# A nanobody against a DUF2267 domain protein

The starting design was a 114-residue nanobody, modelled against a largely helical site on a DUF2267 domain-containing protein from Actinomycetota. The structures and binding outcomes described here are all predictions, with no experimental affinity measurements behind them.

Target sequence: MGVDPSVNTRLYPYLTSLGDKVVAACPGRTADVIAHAIRGALGLPSPDIADLSAAESIVHMIAEQFVIDVHGVTEEQFASLKNHFDEPQIVAMLFRMALTDGLGKLEKVA

Starting nanobody: QVQLVESGGGLVQAEGSLRLSCLVSGDPGQILSEGWYRQAPGKQREFVARIFAQGYINYADSVRGRFTISKDNSKKTLYLQMGSLQPEDTAVYYCRLTSRRTYWGQGTQVTVSS

This is the structural model for those sequences.
Amino acid sequence: MGVDPSVNTRLYPYLTSLGDKVVAACPGRTADVIAHAIRGALGLPSPDIADLSAAESIVHMIAEQFVIDVHGVTEEQFASLKNHFDEPQIVAMLFRMALTDGLGKLEKVA
Amino acid sequence: QVQLVESGGGLVQAEGSLRLSCLVSGDPGQILSEGWYRQAPGKQREFVARIFAQGYINYADSVRGRFTISKDNSKKTLYLQMGSLQPEDTAVYYCRLTSRRTYWGQGTQVTVSS
Repeated sequence: MGVDPSVNTRLYPYLTSLGDKVVAACPGRTADVIAHAIRGALGLPSPDIADLSAAESIVHMIAEQFVIDVHGVTEEQFASLKNHFDEPQIVAMLFRMALTDGLGKLEKVA
Repeated sequence: QVQLVESGGGLVQAEGSLRLSCLVSGDPGQILSEGWYRQAPGKQREFVARIFAQGYINYADSVRGRFTISKDNSKKTLYLQMGSLQPEDTAVYYCRLTSRRTYWGQGTQVTVSS
């Protein structure tokens, strides 16, 4: 049993709309930082990013681990993230990482 | 123009050691991560080790405990100390640097004889 191609067509607009709402919840330019890390790793067009703050660099590190490395995020890395962002912001960014990874993989097979 | 040049590869006996170097020339700007990948004949390129700008280090399970990644910022050089080498470590080893964009070196051959 394989996935019907029309399922991807019907789901993609909902996933894109959800992605737009999650971008609005991500602080500052962290959605672009996440896209740089994740879409870049997938070989997809991604925003160039420069002059990352310490906070943004931690987000990039976690996003790069999210897509490429199964080691996972350590408690020390989460503690560093909590020094810069509140919990709703962290949840939004983590959800954005998952959506960016998933949407990127769907884009490659479409 | 950023260039990564690997060196230190060669032929070594099983259980032997090698140290790979990767010299970064040009100005990559803000470095986010640096690492080593490898590709054995007939296989896809696989992750070996990575160090982030924040100092965190990741290793592939197959090399943990045997390989050590390090860097010397004053020499703009990334290192991979490889110990307890086995024939399955035979591969072309590539240096990778992530900044504004991702950069790759040309690769250096490591061959481990039994």

Residues are numbered sequentially along each chain, not by an antibody scheme. The nanobody's CDR1 lay against the target's Leu52 and His60, while CDR2 covered the helix carrying Met61, Glu64 and Gln65 and reached Glu76 and Gln77. CDR3 hydrogen-bonded to the target's His36 and formed salt bridges with Asp48 and Glu64. This design served as the first lead, and each mutant was built from and compared with the lead of the moment.

## Serine 33 to isoleucine

Ser33, in CDR1, hydrogen-bonded to the target's Glu64. With isoleucine there, predicted binding was greatly reduced, and the complex could not be modelled reliably. A branched hydrocarbon cannot donate a hydrogen bond and may have crowded the carboxylate.

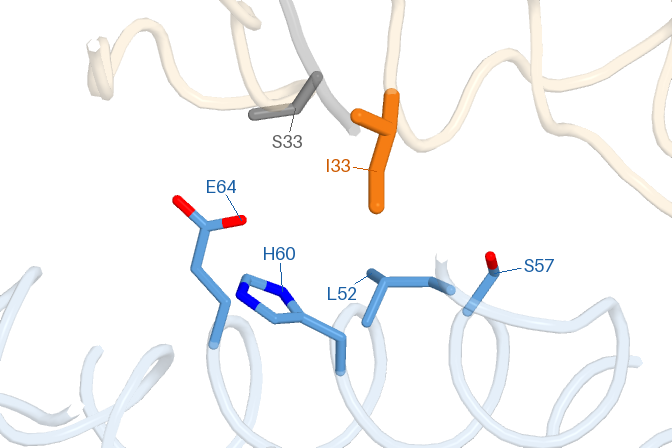
Serine 33 to isoleucine near target His60 and Glu64, with the old side chain gray, the new one orange and target residues blue. Throughout, dashed lines are the polar contacts of just the one model drawn; the text goes by what most predictions agree on, which may be fewer bonds.

## Phenylalanine 52 to arginine, glutamine 54 to tyrosine

In CDR2, Phe52 rested on the target's Met61, Glu64 and Gln65, while Gln54 touched Met61 and bonded to the backbone of Ser57. The double mutant was far inferior by the score. No trustworthy pose emerged, so the cause stayed open, though a charge beside Met61 and a bulky ring near Ser57 were both plausible liabilities.

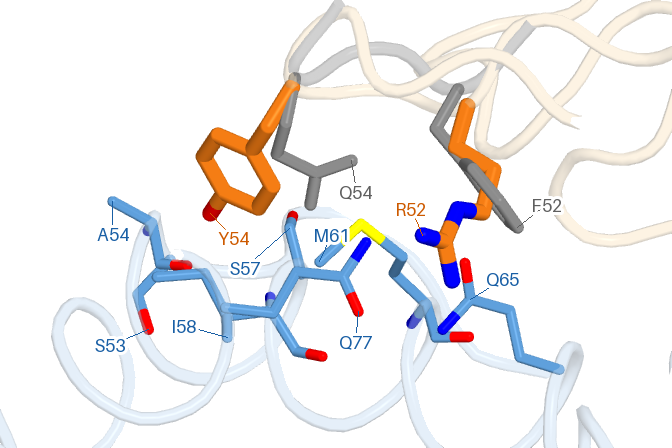
Phenylalanine 52 to arginine and glutamine 54 to tyrosine, laid onto the earlier pose beside target Ser57, Met61 and Gln65.

## Phenylalanine 52 to tyrosine, asparagine 58 to histidine

The ring of Phe52 lay on the target helix, and Asn58, also in CDR2, hydrogen-bonded to the target's Gln65. Predicted binding improved, and this mutant became the current lead.

Tyr52 stayed against Met61 and Glu64 and added hydrogen bonds to the side chain and backbone of Gln65. His58 kept the bond to Gln65 while leaning on that residue and Ile68. Nearby, the nanobody's Arg50 traded its Glu64 salt bridge for a backbone hydrogen bond. Polar rings seemed to suit this mixed surface, though the credit could not be divided.

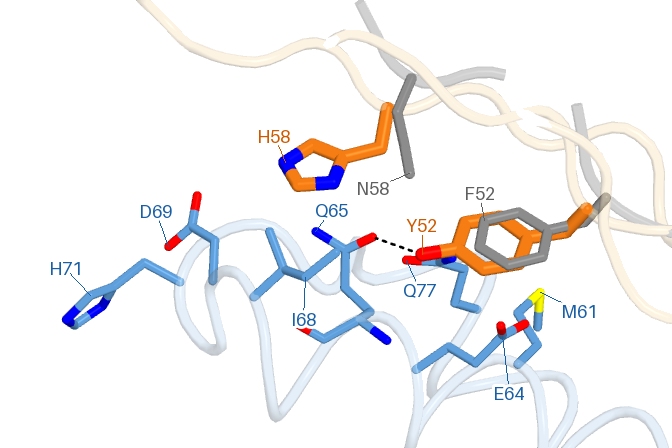
Phenylalanine 52 to tyrosine and asparagine 58 to histidine beside target Met61, Glu64, Gln65 and Ile68.

## Tyrosine 52 to aspartate, tyrosine 56 to phenylalanine

Tyr52 now gripped the target's Gln65, and its CDR2 neighbor Tyr56 lay against Met61, Glu76 and Gln77. Changing both reduced predicted binding. Asp52 touched only Met61, Phe56 made no lasting contact, and the nanobody's Gln54 lost its bonds to Ser57. A short acid near the target's Glu64 was the likelier culprit, perhaps unsettling the whole loop.

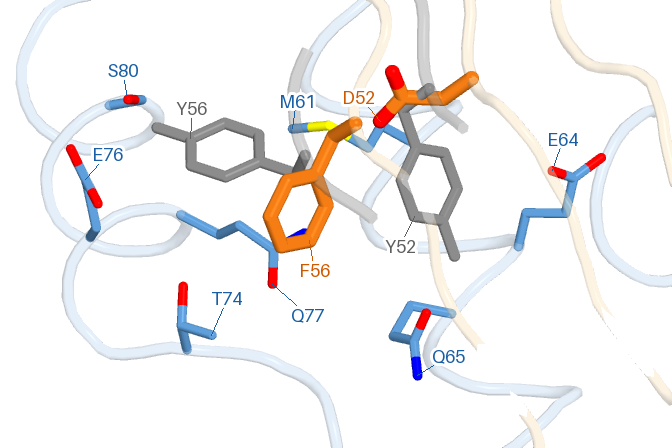
Tyrosine 52 to aspartate and tyrosine 56 to phenylalanine near target Met61, Glu64, Glu76 and Gln77.

## Glutamine 30 to leucine, serine 99 to tryptophan

Gln30, in CDR1, lay against the target's Leu52 and bonded to its backbone; Ser99, in CDR3, bonded through its own backbone to His36. Predicted binding fell sharply, and the mutant's placement was uncertain. Leucine's inability to hydrogen-bond or tryptophan's bulk could have been responsible.

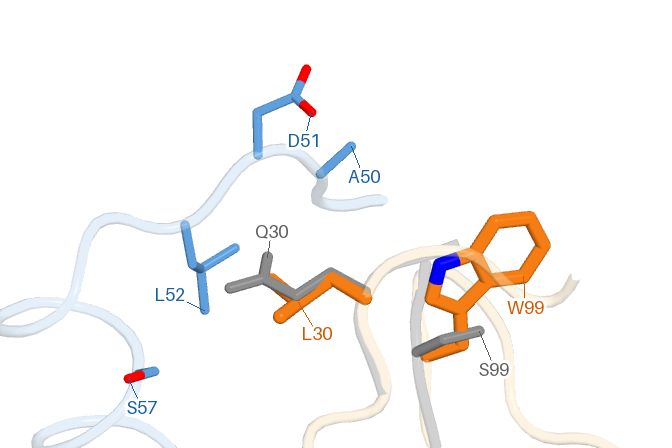
Glutamine 30 to leucine and serine 99 to tryptophan, laid onto the earlier pose with target Asp51, Leu52 and Ser57.

## Tyrosine 52 to valine, tyrosine 56 to arginine

These two rings together covered the target from Met61 and Gln65 across to Gln77. By the score, their replacement was far inferior. Arg56 formed a salt bridge with Glu76, but Val52 reached only Met61. The new charge pair apparently could not repay the lost aromatic surface and bonds to Gln65.

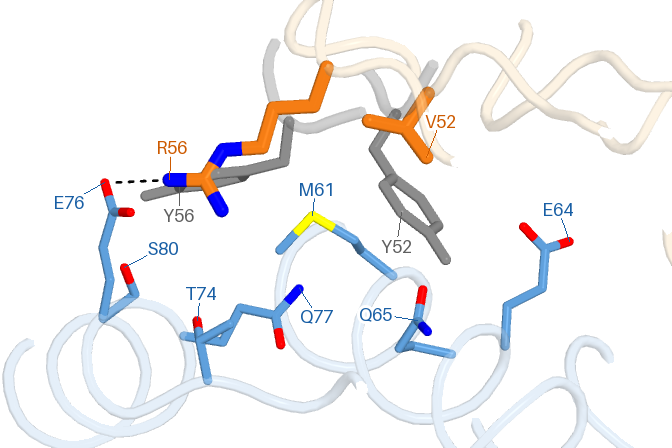
Tyrosine 52 to valine and tyrosine 56 to arginine near target Met61, Gln65 and Glu76.

## Leucine 32 to isoleucine, arginine 100 to glycine

Leu32, in CDR1, nestled against the target's Leu52 and His60, and the backbone of Arg100, in CDR3, bonded to His36. A large reduction in predicted binding followed, with no dependable model of the complex. Glycine may have loosened CDR3, or isoleucine's branching may have fitted poorly.

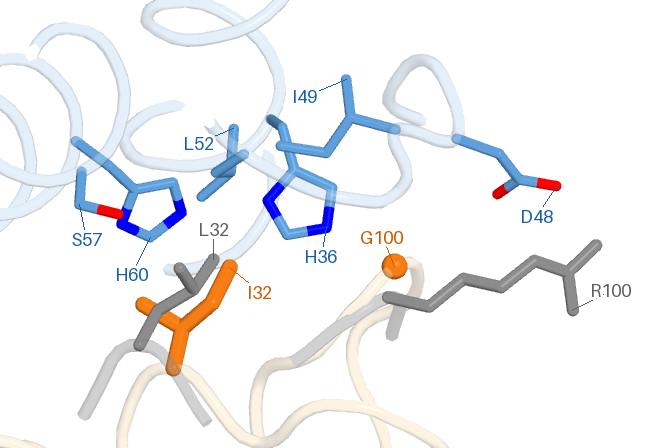
Leucine 32 to isoleucine and arginine 100 to glycine near target His36, Asp48, Leu52 and His60.

## Glutamine 30 to valine, tyrosine 52 to glycine

Gln30 held the backbone of the target's Leu52, while the nanobody's Tyr52 bonded to Gln65. This mutant was much inferior by the score and could not be positioned with confidence. Removing hydrogen-bonding side chains from CDR1 and CDR2 at once probably left too little to hold them in place.

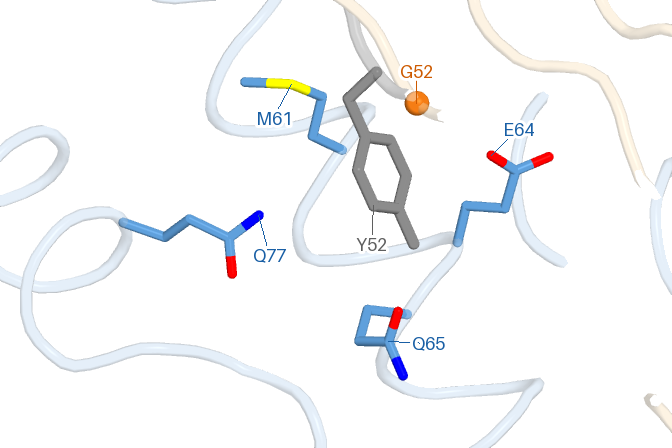
Tyrosine 52 to glycine beside target Met61, Glu64 and Gln65.

## Threonine 98 to serine, arginine 100 to lysine

In CDR3, Thr98 only grazed the target's His36, His60 and Glu64, and Arg100 made its backbone bond to His36. The pair proved superior by the score and was carried forward.

Ser98 was still a marginal contact, whereas Lys100 kept the His36 bond and added a backbone-to-backbone bond with the target's Ile49. Slimmer side chains may have let the loop settle more favorably, although neither mutation was tested alone.

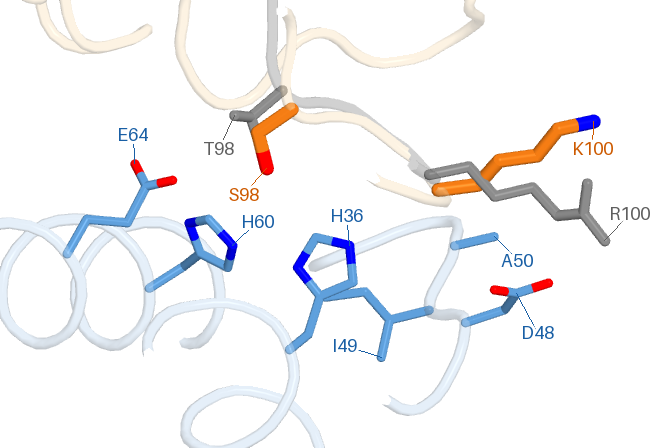
Threonine 98 to serine and arginine 100 to lysine near target His36, Asp48, Ile49 and His60.

## Tyrosine 56 to phenylalanine, histidine 58 to tyrosine

Tyr56 contacted the target's Met61, Glu76 and Gln77, and His58 engaged Gln65 and Ile68. Predicted binding was improved, making this the current lead.

Phe56 kept the same partners, suggesting that the hydroxyl was dispensable and that its earlier disengagement had owed more to Asp52. Tyr58 gave up the hydrogen bond to Gln65 but stretched along the target to Asp69 and Gly72, bonding to Asp69. That extra reach was the likeliest source of the gain.

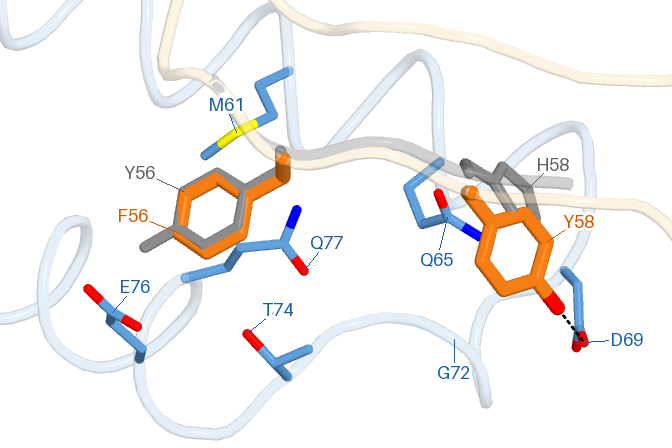
Tyrosine 56 to phenylalanine and histidine 58 to tyrosine beside target Met61, Gln65, Asp69, Gly72 and Gln77.

## Glutamine 54 to leucine

Gln54 touched the target's Met61 and bonded to both the side chain and backbone of Ser57. This single mutation greatly reduced predicted binding. Leu54 found hydrophobic partners in the target's Ile58 and Met61, but the Ser57 bonds were gone. The amide's polar anchoring seemed to be worth more than the added nonpolar contact.

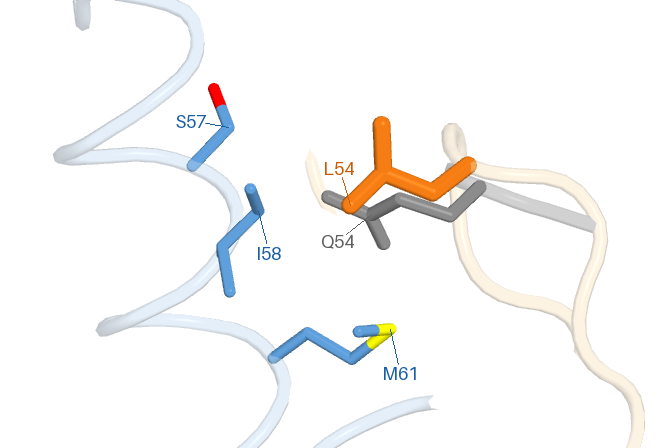
Glutamine 54 to leucine beside target Ser57, Ile58 and Met61.

## Arginine 50 to threonine

Arg50, at the base of CDR2, pressed against the target's Glu64 and Ile68 and bonded to the Glu64 backbone. Threonine was superior by the score, and the lead passed to this mutant.

Thr50 hardly reached either residue, but the nanobody's Tyr52 regained contact with Glu64. The contacts did not fully explain the improvement; perhaps a long, charged side chain without a salt bridge had been costly to bury and had crowded its neighbors.

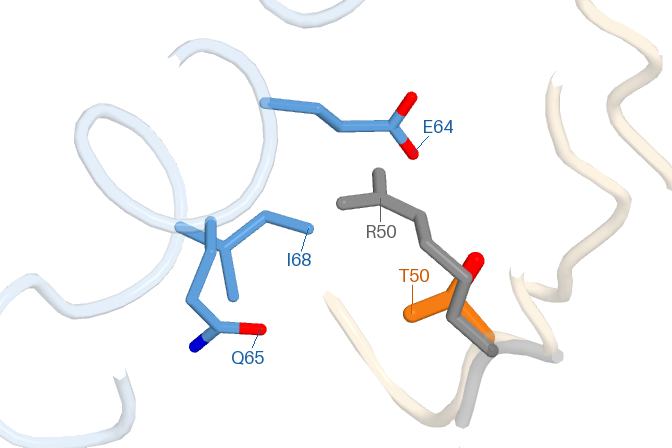
Arginine 50 to threonine near target Glu64, Gln65 and Ile68.

## Phenylalanine 56 to aspartate, serine 99 to asparagine

Phe56 sat against the target's Met61, Glu76 and Gln77, and Ser99 made its backbone bond to His36. Predicted binding was essentially unchanged, so the current lead stayed. Asp56 still touched Met61 and gained a hydrogen bond to Gln77, perhaps offsetting the lost ring. Asn99 preserved the His36 bond, which needed only the main chain.

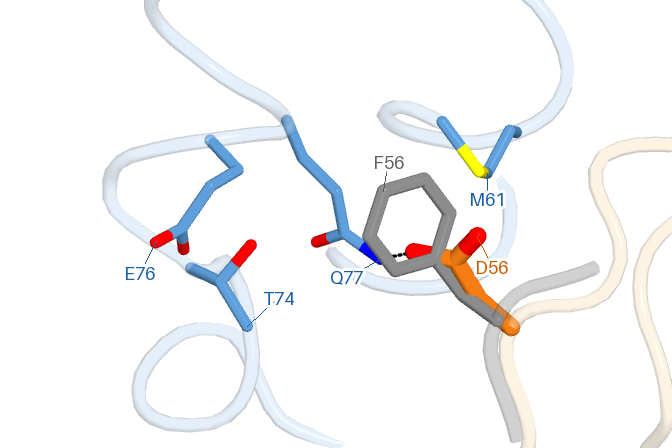
Phenylalanine 56 to aspartate near target Met61, Glu76 and Gln77.

## Tyrosine 52 to phenylalanine, tyrosine 58 to asparagine

Tyr52 and Tyr58 hydrogen-bonded to the target's Gln65 and Asp69, respectively. Restoring the starting residues reduced predicted binding. Phe52 covered the same surface without bonding to Gln65, and Asn58 only brushed Ile68, Asp69 and Gly72. This supported the value of polar rings here, without separating the two positions.

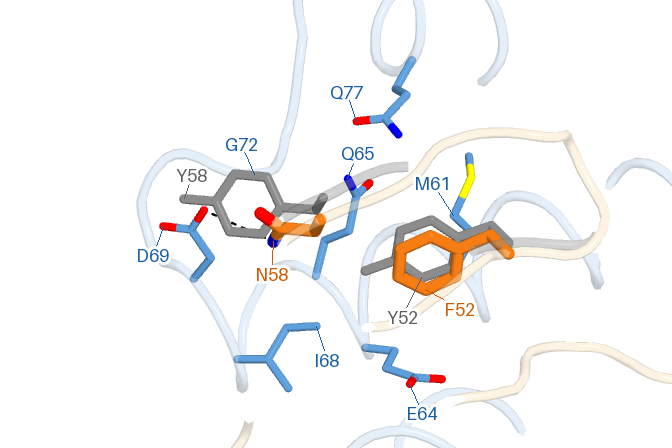
Tyrosine 52 to phenylalanine and tyrosine 58 to asparagine along target Met61, Gln65, Ile68 and Asp69.

## Leucine 32 to tyrosine, tyrosine 58 to histidine

Leu32 contacted the target's Leu52 and His60, while Tyr58 spanned Gln65 to Gly72. By the score the mutant was about level with the current lead, and it was not kept. Tyr32 added contact with His36 and a bond to the Ile49 backbone, while His58 covered less surface and bonded to Gln65 instead of Asp69. A gain in CDR1 may have balanced a loss in CDR2.

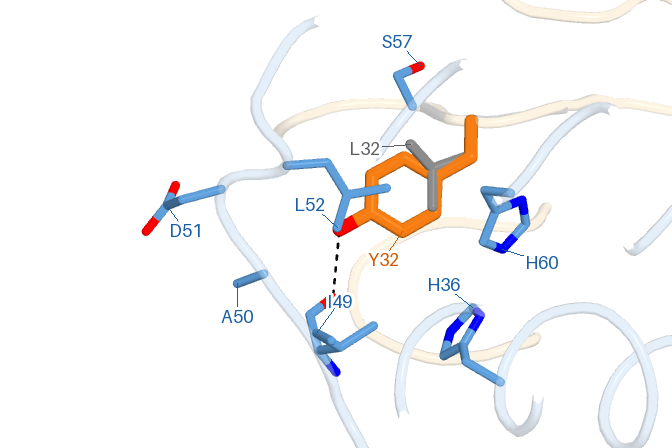
Leucine 32 to tyrosine near target His36, Ile49, Leu52 and His60.

## Tyrosine 52 to isoleucine, arginine 101 to lysine

Tyr52 lay across the target's Met61, Glu64 and Gln65, and Arg101, in CDR3, formed a salt bridge with Asp48. Predicted binding dropped steeply. Lys101 kept the salt bridge, but Ile52 touched only Met61, and the nanobody's Gln54 lost its bond to the Ser57 backbone. The contacts pointed to the missing tyrosine as the main cause.

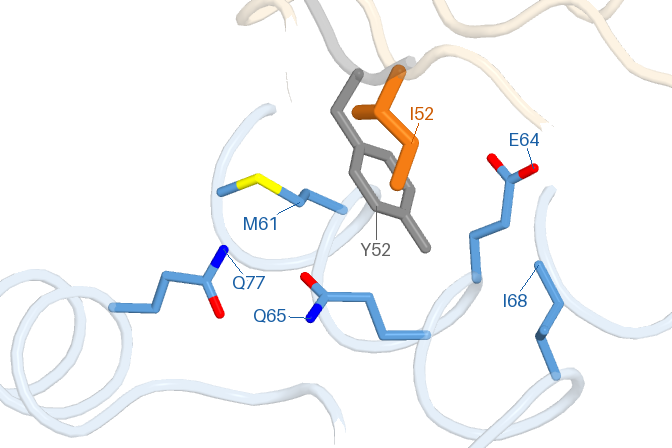
Tyrosine 52 to isoleucine beside target Met61, Glu64 and Gln65.

## Phenylalanine 56 to tyrosine, tyrosine 58 to leucine

Phe56 reached the target's Met61, Glu76 and Gln77, and Tyr58 extended to Asp69 and Gly72. The mutant ranked as far inferior by the score. Tyr56 lost Glu76, Leu58 touched only Gln65 and Ile68, and the nanobody's Tyr52 lost a bond to Gln65. Since earlier leads had carried Tyr56, the nonpolar leucine was the stronger suspect.

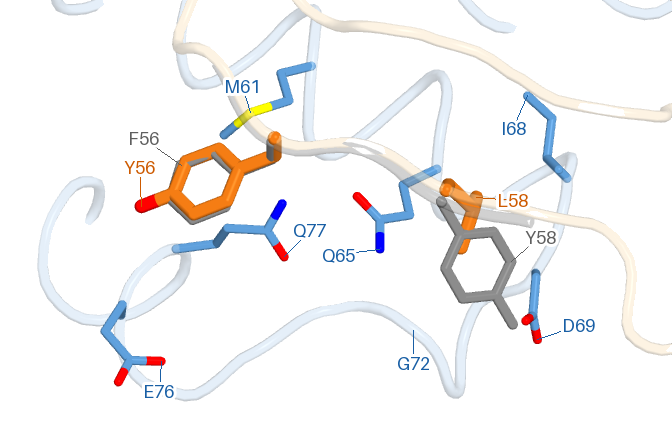
Phenylalanine 56 to tyrosine and tyrosine 58 to leucine near target Gln65, Ile68, Asp69 and Gln77.

## Tyrosine 52 to leucine, tyrosine 58 to methionine

Both tyrosines combined broad contact with hydrogen bonds to the target, at Gln65 and Asp69. With aliphatic replacements, predicted binding was heavily reduced. Leu52 still met Met61, Glu64 and Gln65, and Met58 met Gln65 and Ile68, but neither made a hydrogen bond. The nanobody's Phe56 also slipped off Met61 and Glu76. Hydrophobic coverage alone appeared insufficient.

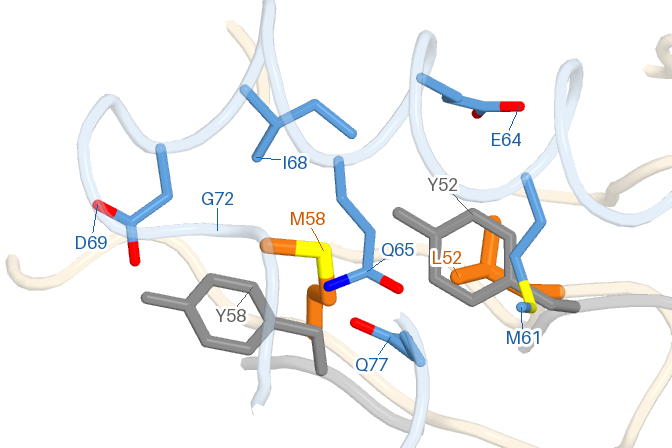
Tyrosine 52 to leucine and tyrosine 58 to methionine along target Met61, Gln65, Ile68 and Asp69.

## The final design

The best design was the lead established by arginine 50 to threonine. It differed from the start in carrying Thr50, Tyr52, Phe56, Tyr58, Ser98 and Lys100. Its predicted binding was greatly improved over the starting design, and its interface was modelled with confidence.

Final nanobody: QVQLVESGGGLVQAEGSLRLSCLVSGDPGQILSEGWYRQAPGKQREFVATIYAQGFIYYADSVRGRFTISKDNSKKTLYLQMGSLQPEDTAVYYCRLSSKRTYWGQGTQVTVSS

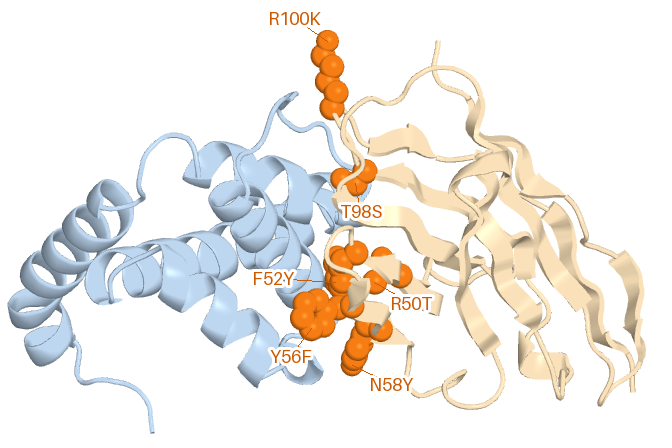
The whole final complex, with the target pale blue, the nanobody pale orange and side chains that differ from the start as orange spheres.

## What the predictions favored

The target's helix from Ser57 to Ile68, with Asp69 just beyond, favored CDR2 side chains that both covered surface and hydrogen-bonded. On the nanobody, that meant tyrosine at 52 for Gln65, tyrosine at 58 for Asp69 (with histidine a possible alternative), and glutamine at 54 for Ser57. Threonine outperformed arginine at position 50. Position 56 looked more permissive, accepting either phenylalanine or tyrosine, or aspartate in one pairing.

Elsewhere, the predictions favored keeping the nanobody's Ser33 against the target's Glu64. The best design also retained Gln30 and Leu32 against the target's Leu52, and salt bridges from Arg96 to Glu64 and Arg101 to Asp48. Ser98 with Lys100 suited CDR3, which used its backbone to hold the target's His36 and Ile49.

The clearest thing to avoid was trading a hydrogen-bonding side chain for a purely nonpolar one, shown directly at nanobody positions 33 and 54 and suggested by paired mutations at 30, 52 and 58. Mutants with a charge at 52, tryptophan at 99 or glycine at 100 also fared poorly in the predictions, though each carried a second mutation.